Biochemist: What is the target, and where does the binder sit?

Structural biologist: It is a protein from Candidatus Woesearchaeota containing a transcriptional coactivator p15 (PC4) C-terminal domain. The site spans a strand edge and the neighbouring helical surface. Every structure and ranking here is a computer prediction of binding, with nothing measured.

Biochemist: The target sequence is MSSKPEMRFKAGSITATIWKNEQETGEKRFSYYTVSLDRNYRDKNGSWQKTNSMRINDLPKAALVLNKAYDYLATKQEESAA

The starting design, an 83-residue minibinder, is MSDSQIQLAFQIIRLNQKLIDIAKKFLKKIEDEDDDDDDDDDGKKKKKKIKKIIRAILAILKSNKDYQKRKLRRFIRRNLRSS

A model of the two together, with the target as the first chain:
Amino acid sequence: MSSKPEMRFKAGSITATIWKNEQETGEKRFSYYTVSLDRNYRDKNGSWQKTNSMRINDLPKAALVLNKAYDYLATKQEESAA
Amino acid sequence: MSDSQIQLAFQIIRLNQKLIDIAKKFLKKIEDEDDDDDDDDDGKKKKKKIKKIIRAILAILKSNKDYQKRKLRRFIRRNLRSS
Repeated sequence: MSSKPEMRFKAGSITATIWKNEQETGEKRFSYYTVSLDRNYRDKNGSWQKTNSMRINDLPKAALVLNKAYDYLATKQEESAA
Repeated sequence: MSDSQIQLAFQIIRLNQKLIDIAKKFLKKIEDEDDDDDDDDDGKKKKKKIKKIIRAILAILKSNKDYQKRKLRRFIRRNLRSS
């Protein structure tokens, strides 16, 4: 099983990541997508950290990046049809 | 759309619901503070403004969820006709 980030959408410290996951079962290969939502911050040492906790002002930003991820899904389907 | 793309759409809608739940928790916390008998006029005005902001955020999140559900319904209809 392997997981690769396919796409990231950011608004301030809020990131939505679409992951492409690939799994082999016998002779068959399957791929599927998952999505995660994270808040990034710098600790006092300057290192980037992640958290799942959201502050009230993070929520409109989270909504924006989720809509971008949703629209990416629609665009990806159009490319497959062409 | 594959089953994987439909599942991704449901995951995004579920994440949006989590944001709605977070906003509701913030609103409930403010409402529980209103049940205390500390009634000065400035405190009441500040709590009223904070509630308005949280309700506006909640309205945005609910509108987002409705949009996502409408798009998913449309996509499922297309795929049913294609199969």

How does L15I/L61G/N64Y compare with that parent sequence?

Structural biologist: It ranks far lower, and the model cannot place it reliably. In the parent, binder Leu15 rests against target Val35, Leu37 and Leu66, Leu61 meets target Ala63, and Asn64 hydrogen-bonds to target Ala63 and Asn67. Glycine may weaken the second helix, but the changes cannot be separated.

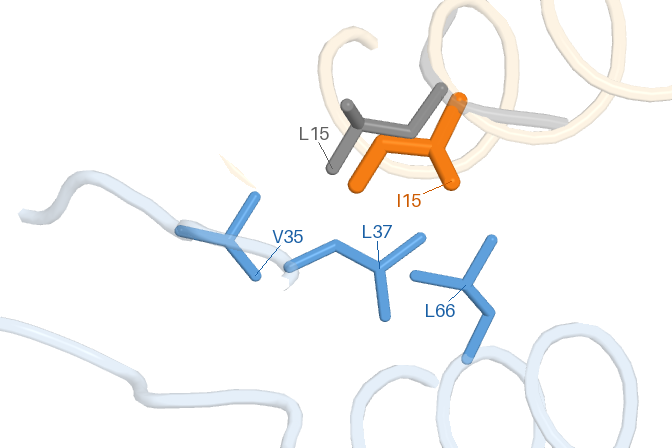
L15I overlaid on the earlier pose, with the old side chain gray, the new one orange, and target Val35, Leu37 and Leu66 blue. Dashes in these pictures mark polar contacts in a single prediction; the description keeps to bonds found in a majority of the models.

Biochemist: What about I22V/I57Q/F75Q?

Structural biologist: The ranking holds about level, so the parent sequence stays. Binder Val22 keeps target Leu59 but loses Met54, and Gln57 only grazes target Ile56, Leu59 and Pro60, which isoleucine covered. Binder Gln75 hydrogen-bonds to target Gln77, and Leu19 gains hydrophobic contacts, perhaps compensating.

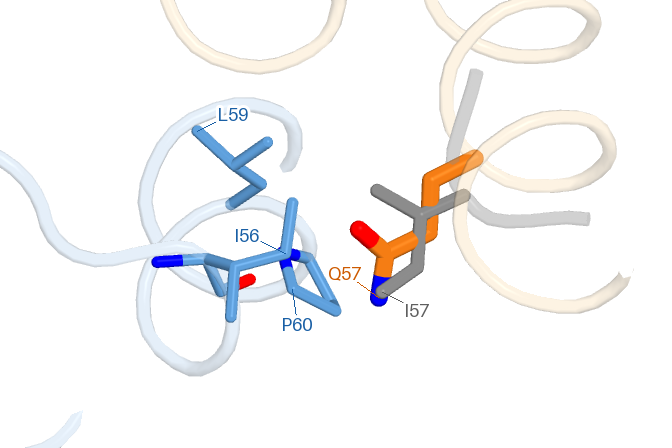
I57Q beside target Ile56, Leu59 and Pro60.

Biochemist: And L8F/I12M/L19F?

Structural biologist: That ranks far lower, with no dependable placement. The original residues line the binder's first helix: Leu8 against target Tyr33 to Val35, Ile12 against Val35, Leu66, Ala69 and Tyr70, and Leu19 against Leu37, Leu59 and Ala62. The replacements remain hydrophobic, so shape or bulk is the likely problem.

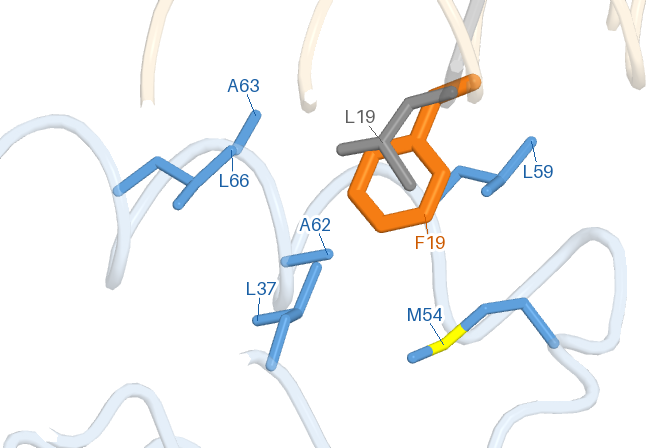
L19F overlaid on the earlier pose, near target Leu37, Leu59 and Ala62.

Biochemist: How does L8I/I12N/A23V fare?

Structural biologist: It also ranks far lower, its position uncertain. Binder Asn12 would bring a polar amide into the hydrophobic patch that Ile12 fills. Ile8 and Val23 add branching near the backbone, which helices accommodate less readily; binder Ala23 only skimmed target Leu59.

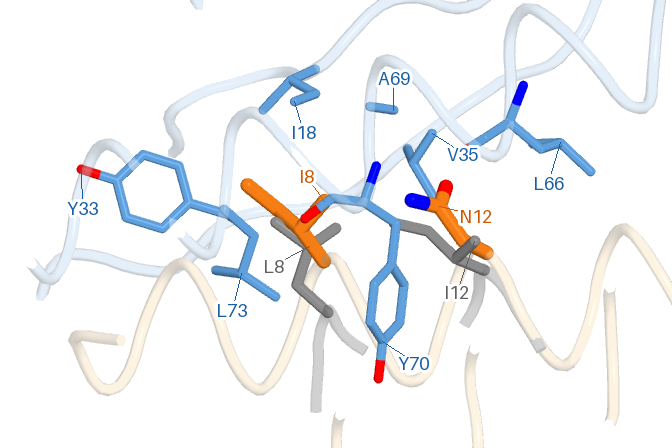
L8I and I12N overlaid on the earlier pose, near target Tyr33, Val35, Leu66 and Tyr70.

Biochemist: What does N16T/I54L/K71R do?

Structural biologist: It ranks higher and becomes the parent sequence. Binder Arg71 keeps lysine's contact with target Tyr70 and also reaches Ala74, plausibly through its longer side chain. Binder Leu54 still meets target Ile56, and Thr16, like asparagine, just brushes target Leu66. No single change can take the credit.

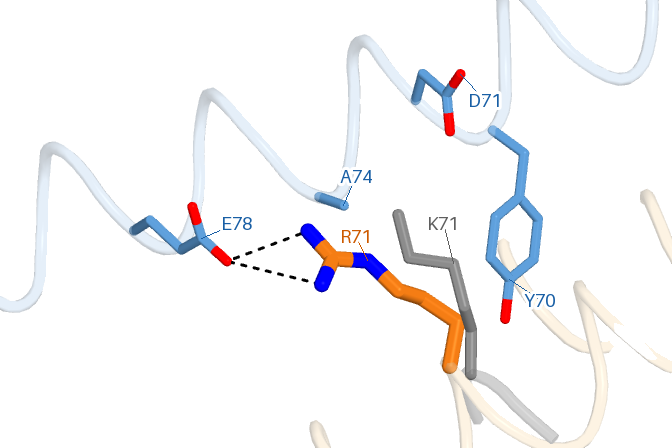
K71R beside target Tyr70, Asp71 and Ala74.

Biochemist: What happens with F26A/Y67A/F75A?

Structural biologist: The rank hardly moves, and the parent is kept. Binder Ala26 retains target Ile56 but loses Arg55 and Leu59. Binder position 67 gives up a faint contact, and position 75 releases target Tyr70, Leu73 and Gln77. A new salt bridge from binder Arg71 to target Asp71 may offset the missing rings.

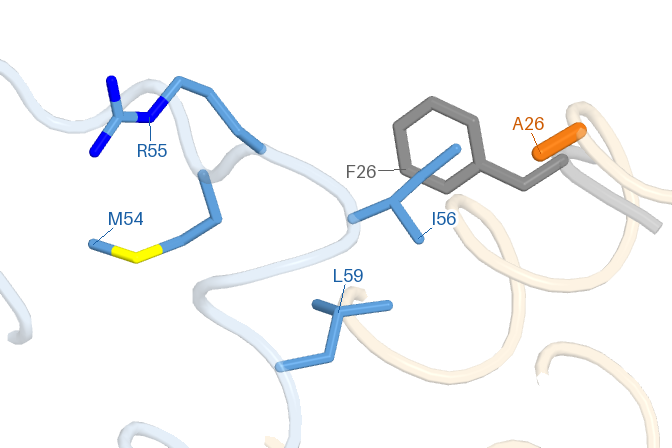
F26A beside target Arg55, Ile56 and Leu59.

Biochemist: And S4T/L61T/Q68K?

Structural biologist: This variant ranks far lower. Binder Thr4 touches target Tyr32 and Tyr33 without serine's hydrogen bond to the backbone, and Thr61 nearly loses target Ala63. Binder Lys68 stays against target Tyr70 but lacks glutamine's hydrogen bonds to Asn67 and Tyr70. Together these losses may loosen both helices.

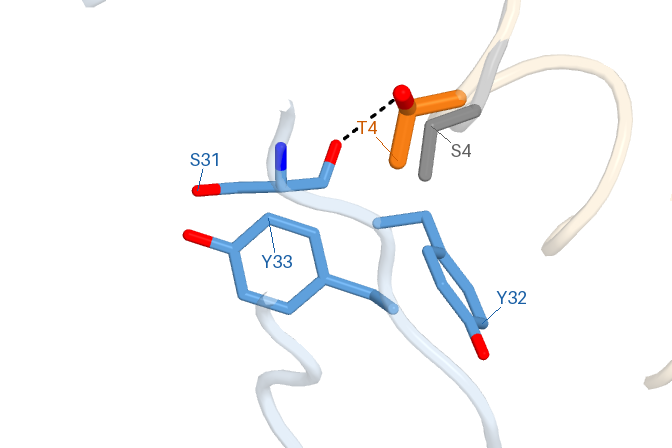
S4T beside target Ser31, Tyr32 and Tyr33.

Biochemist: Where does Q11M/I12E/F26M land?

Structural biologist: It ranks far lower and finds no trustworthy pose. Methionine's side chain cannot replace the hydrogen bonds from binder Gln11 to the backbone of target Tyr33 and Val35. Binder Glu12 would bury a charge near target Leu66 and Ala69, probably at a cost. Met26 is a weaker suspect, since alanine was tolerated there.

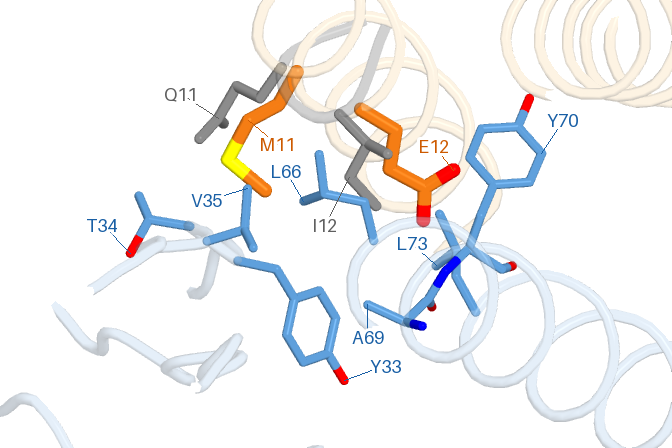
Q11M and I12E overlaid on the earlier pose, near target Tyr33, Val35, Leu66 and Tyr70.

Biochemist: What about E31L/D35A/A59R?

Structural biologist: It ranks about the same and is not kept. None of these binder positions makes lasting contact with the target, before or after, which probably explains why their charge matters little.

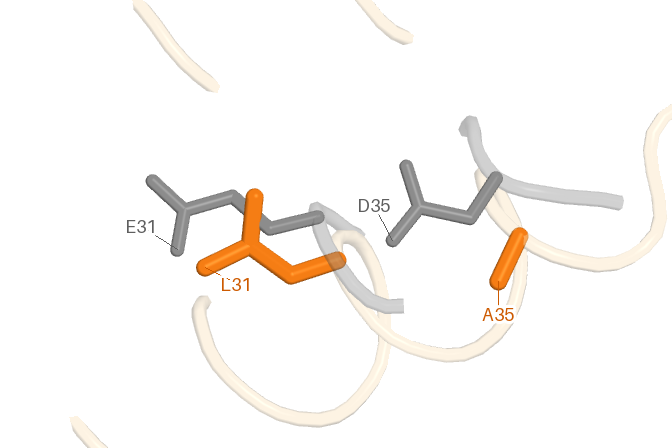
E31L and D35A, with no target residue close enough to draw.

Biochemist: And I12W/I13V/Q68W?

Structural biologist: The variant ranks far lower. Binder Trp12 keeps isoleucine's partners and adds target Val35 and Leu73, yet binder Met1, Ser4 and Gln5 lose contacts, as though the ring displaces the helix's beginning. Binder Trp68 meets target Tyr70 without glutamine's hydrogen bonds, while position 13 stays off the interface.

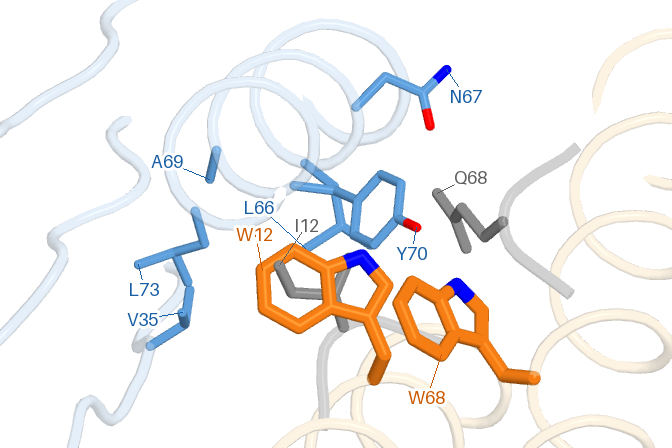
I12W and Q68W near target Val35, Leu66, Asn67, Tyr70 and Leu73.

Biochemist: How about S4A/K62R/D66R?

Structural biologist: There is no real shift in rank, so the parent stands. Binder Ala4 trades serine's hydrogen bond for simple contact with target Tyr33, suggesting that bond is dispensable. Binder positions 62 and 66 remain clear of the target.

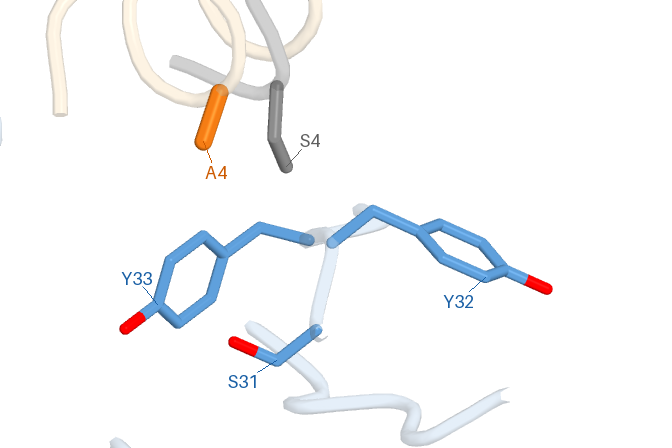
S4A beside target Ser31, Tyr32 and Tyr33.

Biochemist: What comes of L8A/I22T/I53Q?

Structural biologist: This ranks higher and takes over as the parent sequence. Binder Ala8 keeps target Tyr33 and Leu73 while releasing Thr34 and Val35. Its small size may let the helix settle, since binder Gln5 now hydrogen-bonds to the backbone of target Leu73 and Lys76. Binder Thr22 eases off target Leu59, and Gln53 bonds to target Asn57 where isoleucine made no lasting contact. Their separate contributions are unknown.

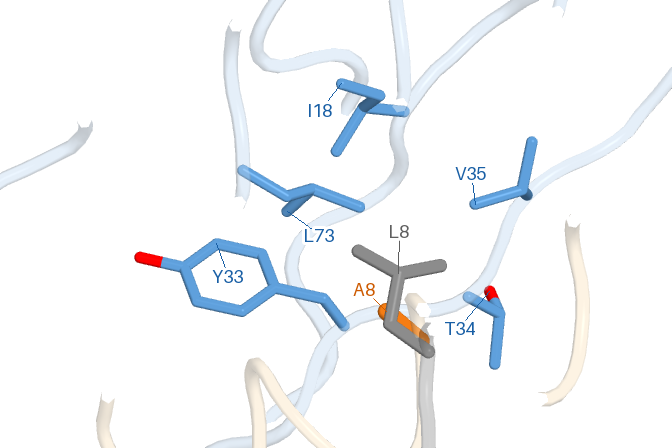
L8A beside target Tyr33, Thr34, Val35 and Leu73.

Biochemist: And Q5P/T16I/Q53L?

Structural biologist: It ranks far lower. Binder Pro5 touches target Tyr33, Leu73 and Gln77, but loses glutamine's hydrogen bonds and may distort the helix. Binder Ile16 sits more firmly against target Leu66, and Leu53 exchanges the bond to target Asn57 for contact with Ile56. Binder Tyr67 and Gln68 also lose hydrogen bonds.

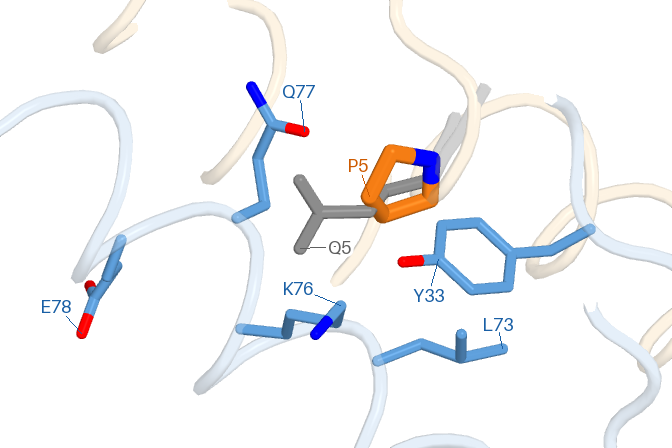
Q5P near target Tyr33, Leu73, Lys76 and Gln77.

Biochemist: How does Q5V/N64T/Q68Y compare?

Structural biologist: That one ranks lower. Binder Val5 meets target Gln77 but cannot reproduce the bonds to the Leu73 and Lys76 backbone. Binder Thr64 and Tyr68 both give up hydrogen bonds to target Asn67, though Tyr68 still lies against target Tyr70. Binder Ala9 and Ile12 lose contacts too, suggesting a shifted first helix.

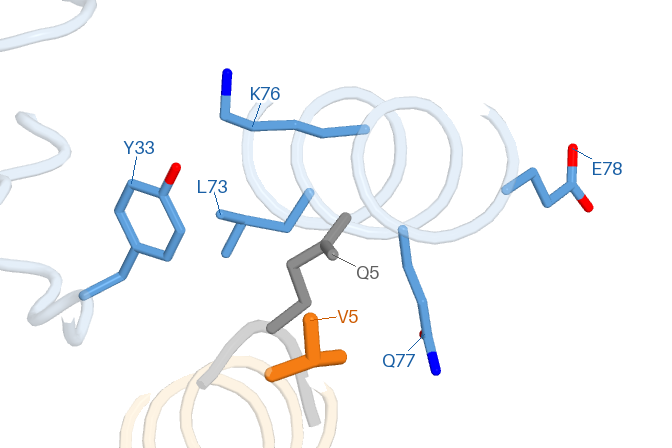
Q5V near target Tyr33, Leu73, Lys76 and Gln77.

Biochemist: What about S4A/T16N/Q53L?

Structural biologist: It ranks level with the parent, which stays. Binder Ala4 again touches target Tyr33 without a hydrogen bond, Asn16 skims target Leu66 as threonine did, and Leu53 drops the bond to target Asn57. That bond therefore seems optional, and the fall with Q5P/T16I/Q53L more likely involves proline or isoleucine.

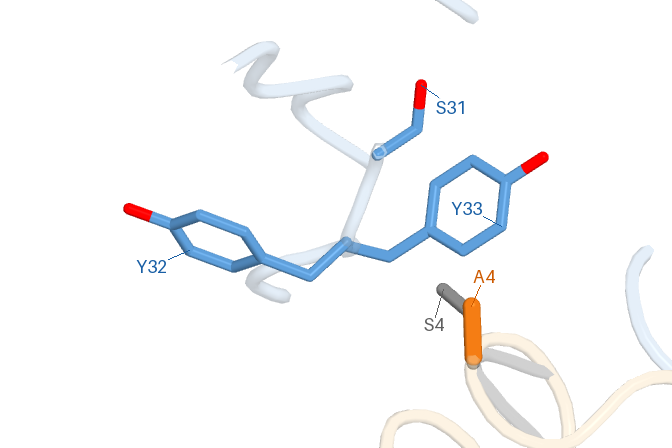
S4A near target Ser31, Tyr32 and Tyr33.

Biochemist: And L15K/N64T/Q68I?

Structural biologist: The rank is essentially unchanged, and the parent remains. Binder Lys15 keeps leucine's contacts with target Val35 and Leu66 and adds Ser36, presumably using its hydrocarbon stem. Binder Thr64 and Ile68 lose their hydrogen bonds to target Asn67, while Ile68 still meets target Tyr70. Those bonds appear expendable here, which points toward Val5 or Tyr68 in the drop with Q5V/N64T/Q68Y.

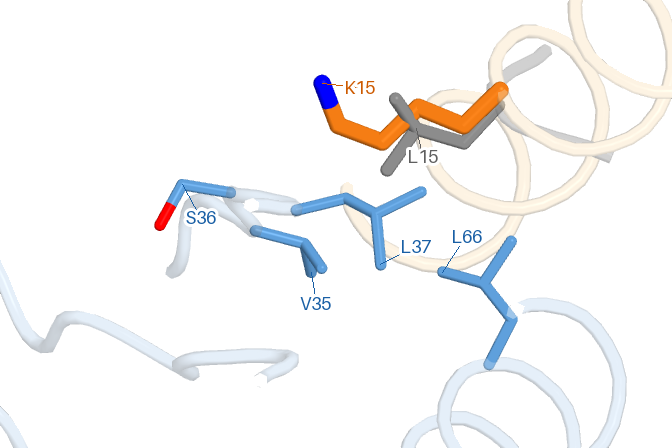
L15K beside target Val35, Ser36, Leu37 and Leu66.

Biochemist: Which design is best overall?

Structural biologist: The one combining N16T/I54L/K71R with L8A/I22T/I53Q. It ranks higher than the start, and its interface is predicted with confidence.

Its sequence is MSDSQIQAAFQIIRLTQKLIDTAKKFLKKIEDEDDDDDDDDDGKKKKKKIKKQLRAILAILKSNKDYQKRRLRRFIRRNLRSS

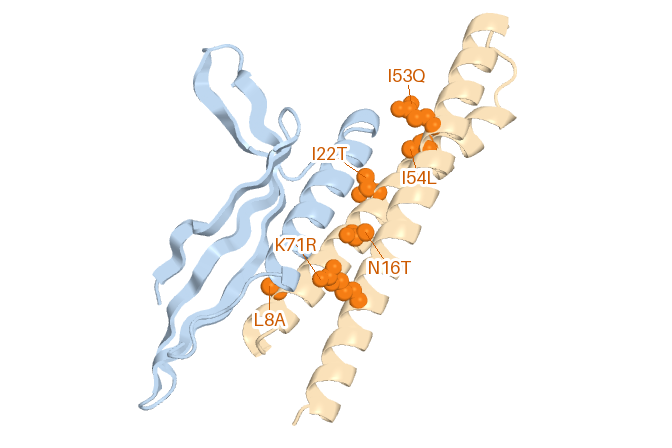
The final complex, with the target pale blue, the binder pale orange, and side chains that differ from the start as orange spheres.

Biochemist: So what does this target want from a binder?

Structural biologist: The predictions favor medium-sized hydrophobic side chains along the first helix: binder Ile12 against target Val35, Leu66, Ala69 and Tyr70, and Leu19 against target Leu37, Leu59 and Ala62. Binder position 15 takes leucine or lysine, and small alanine suits position 8. Glutamines at binder positions 5 and 11 supply hydrogen bonds to the target backbone.

On the second helix, they favor leucines at 54 and 61, against target Ile56 and Ala63, and Arg71 across target Tyr70 and Ala74. Binder position 68 holds contact with target Tyr70 as glutamine or isoleucine, whereas variants with lysine or an aromatic ring there rank lower.

They argue against polar, charged or bulky replacements for binder Ile12, and against proline or glycine in the contacting helices. Every variant altering binder position 5, 11, 12, 19 or 61 ranks lower, although changes always come in groups, so each preference remains an inference.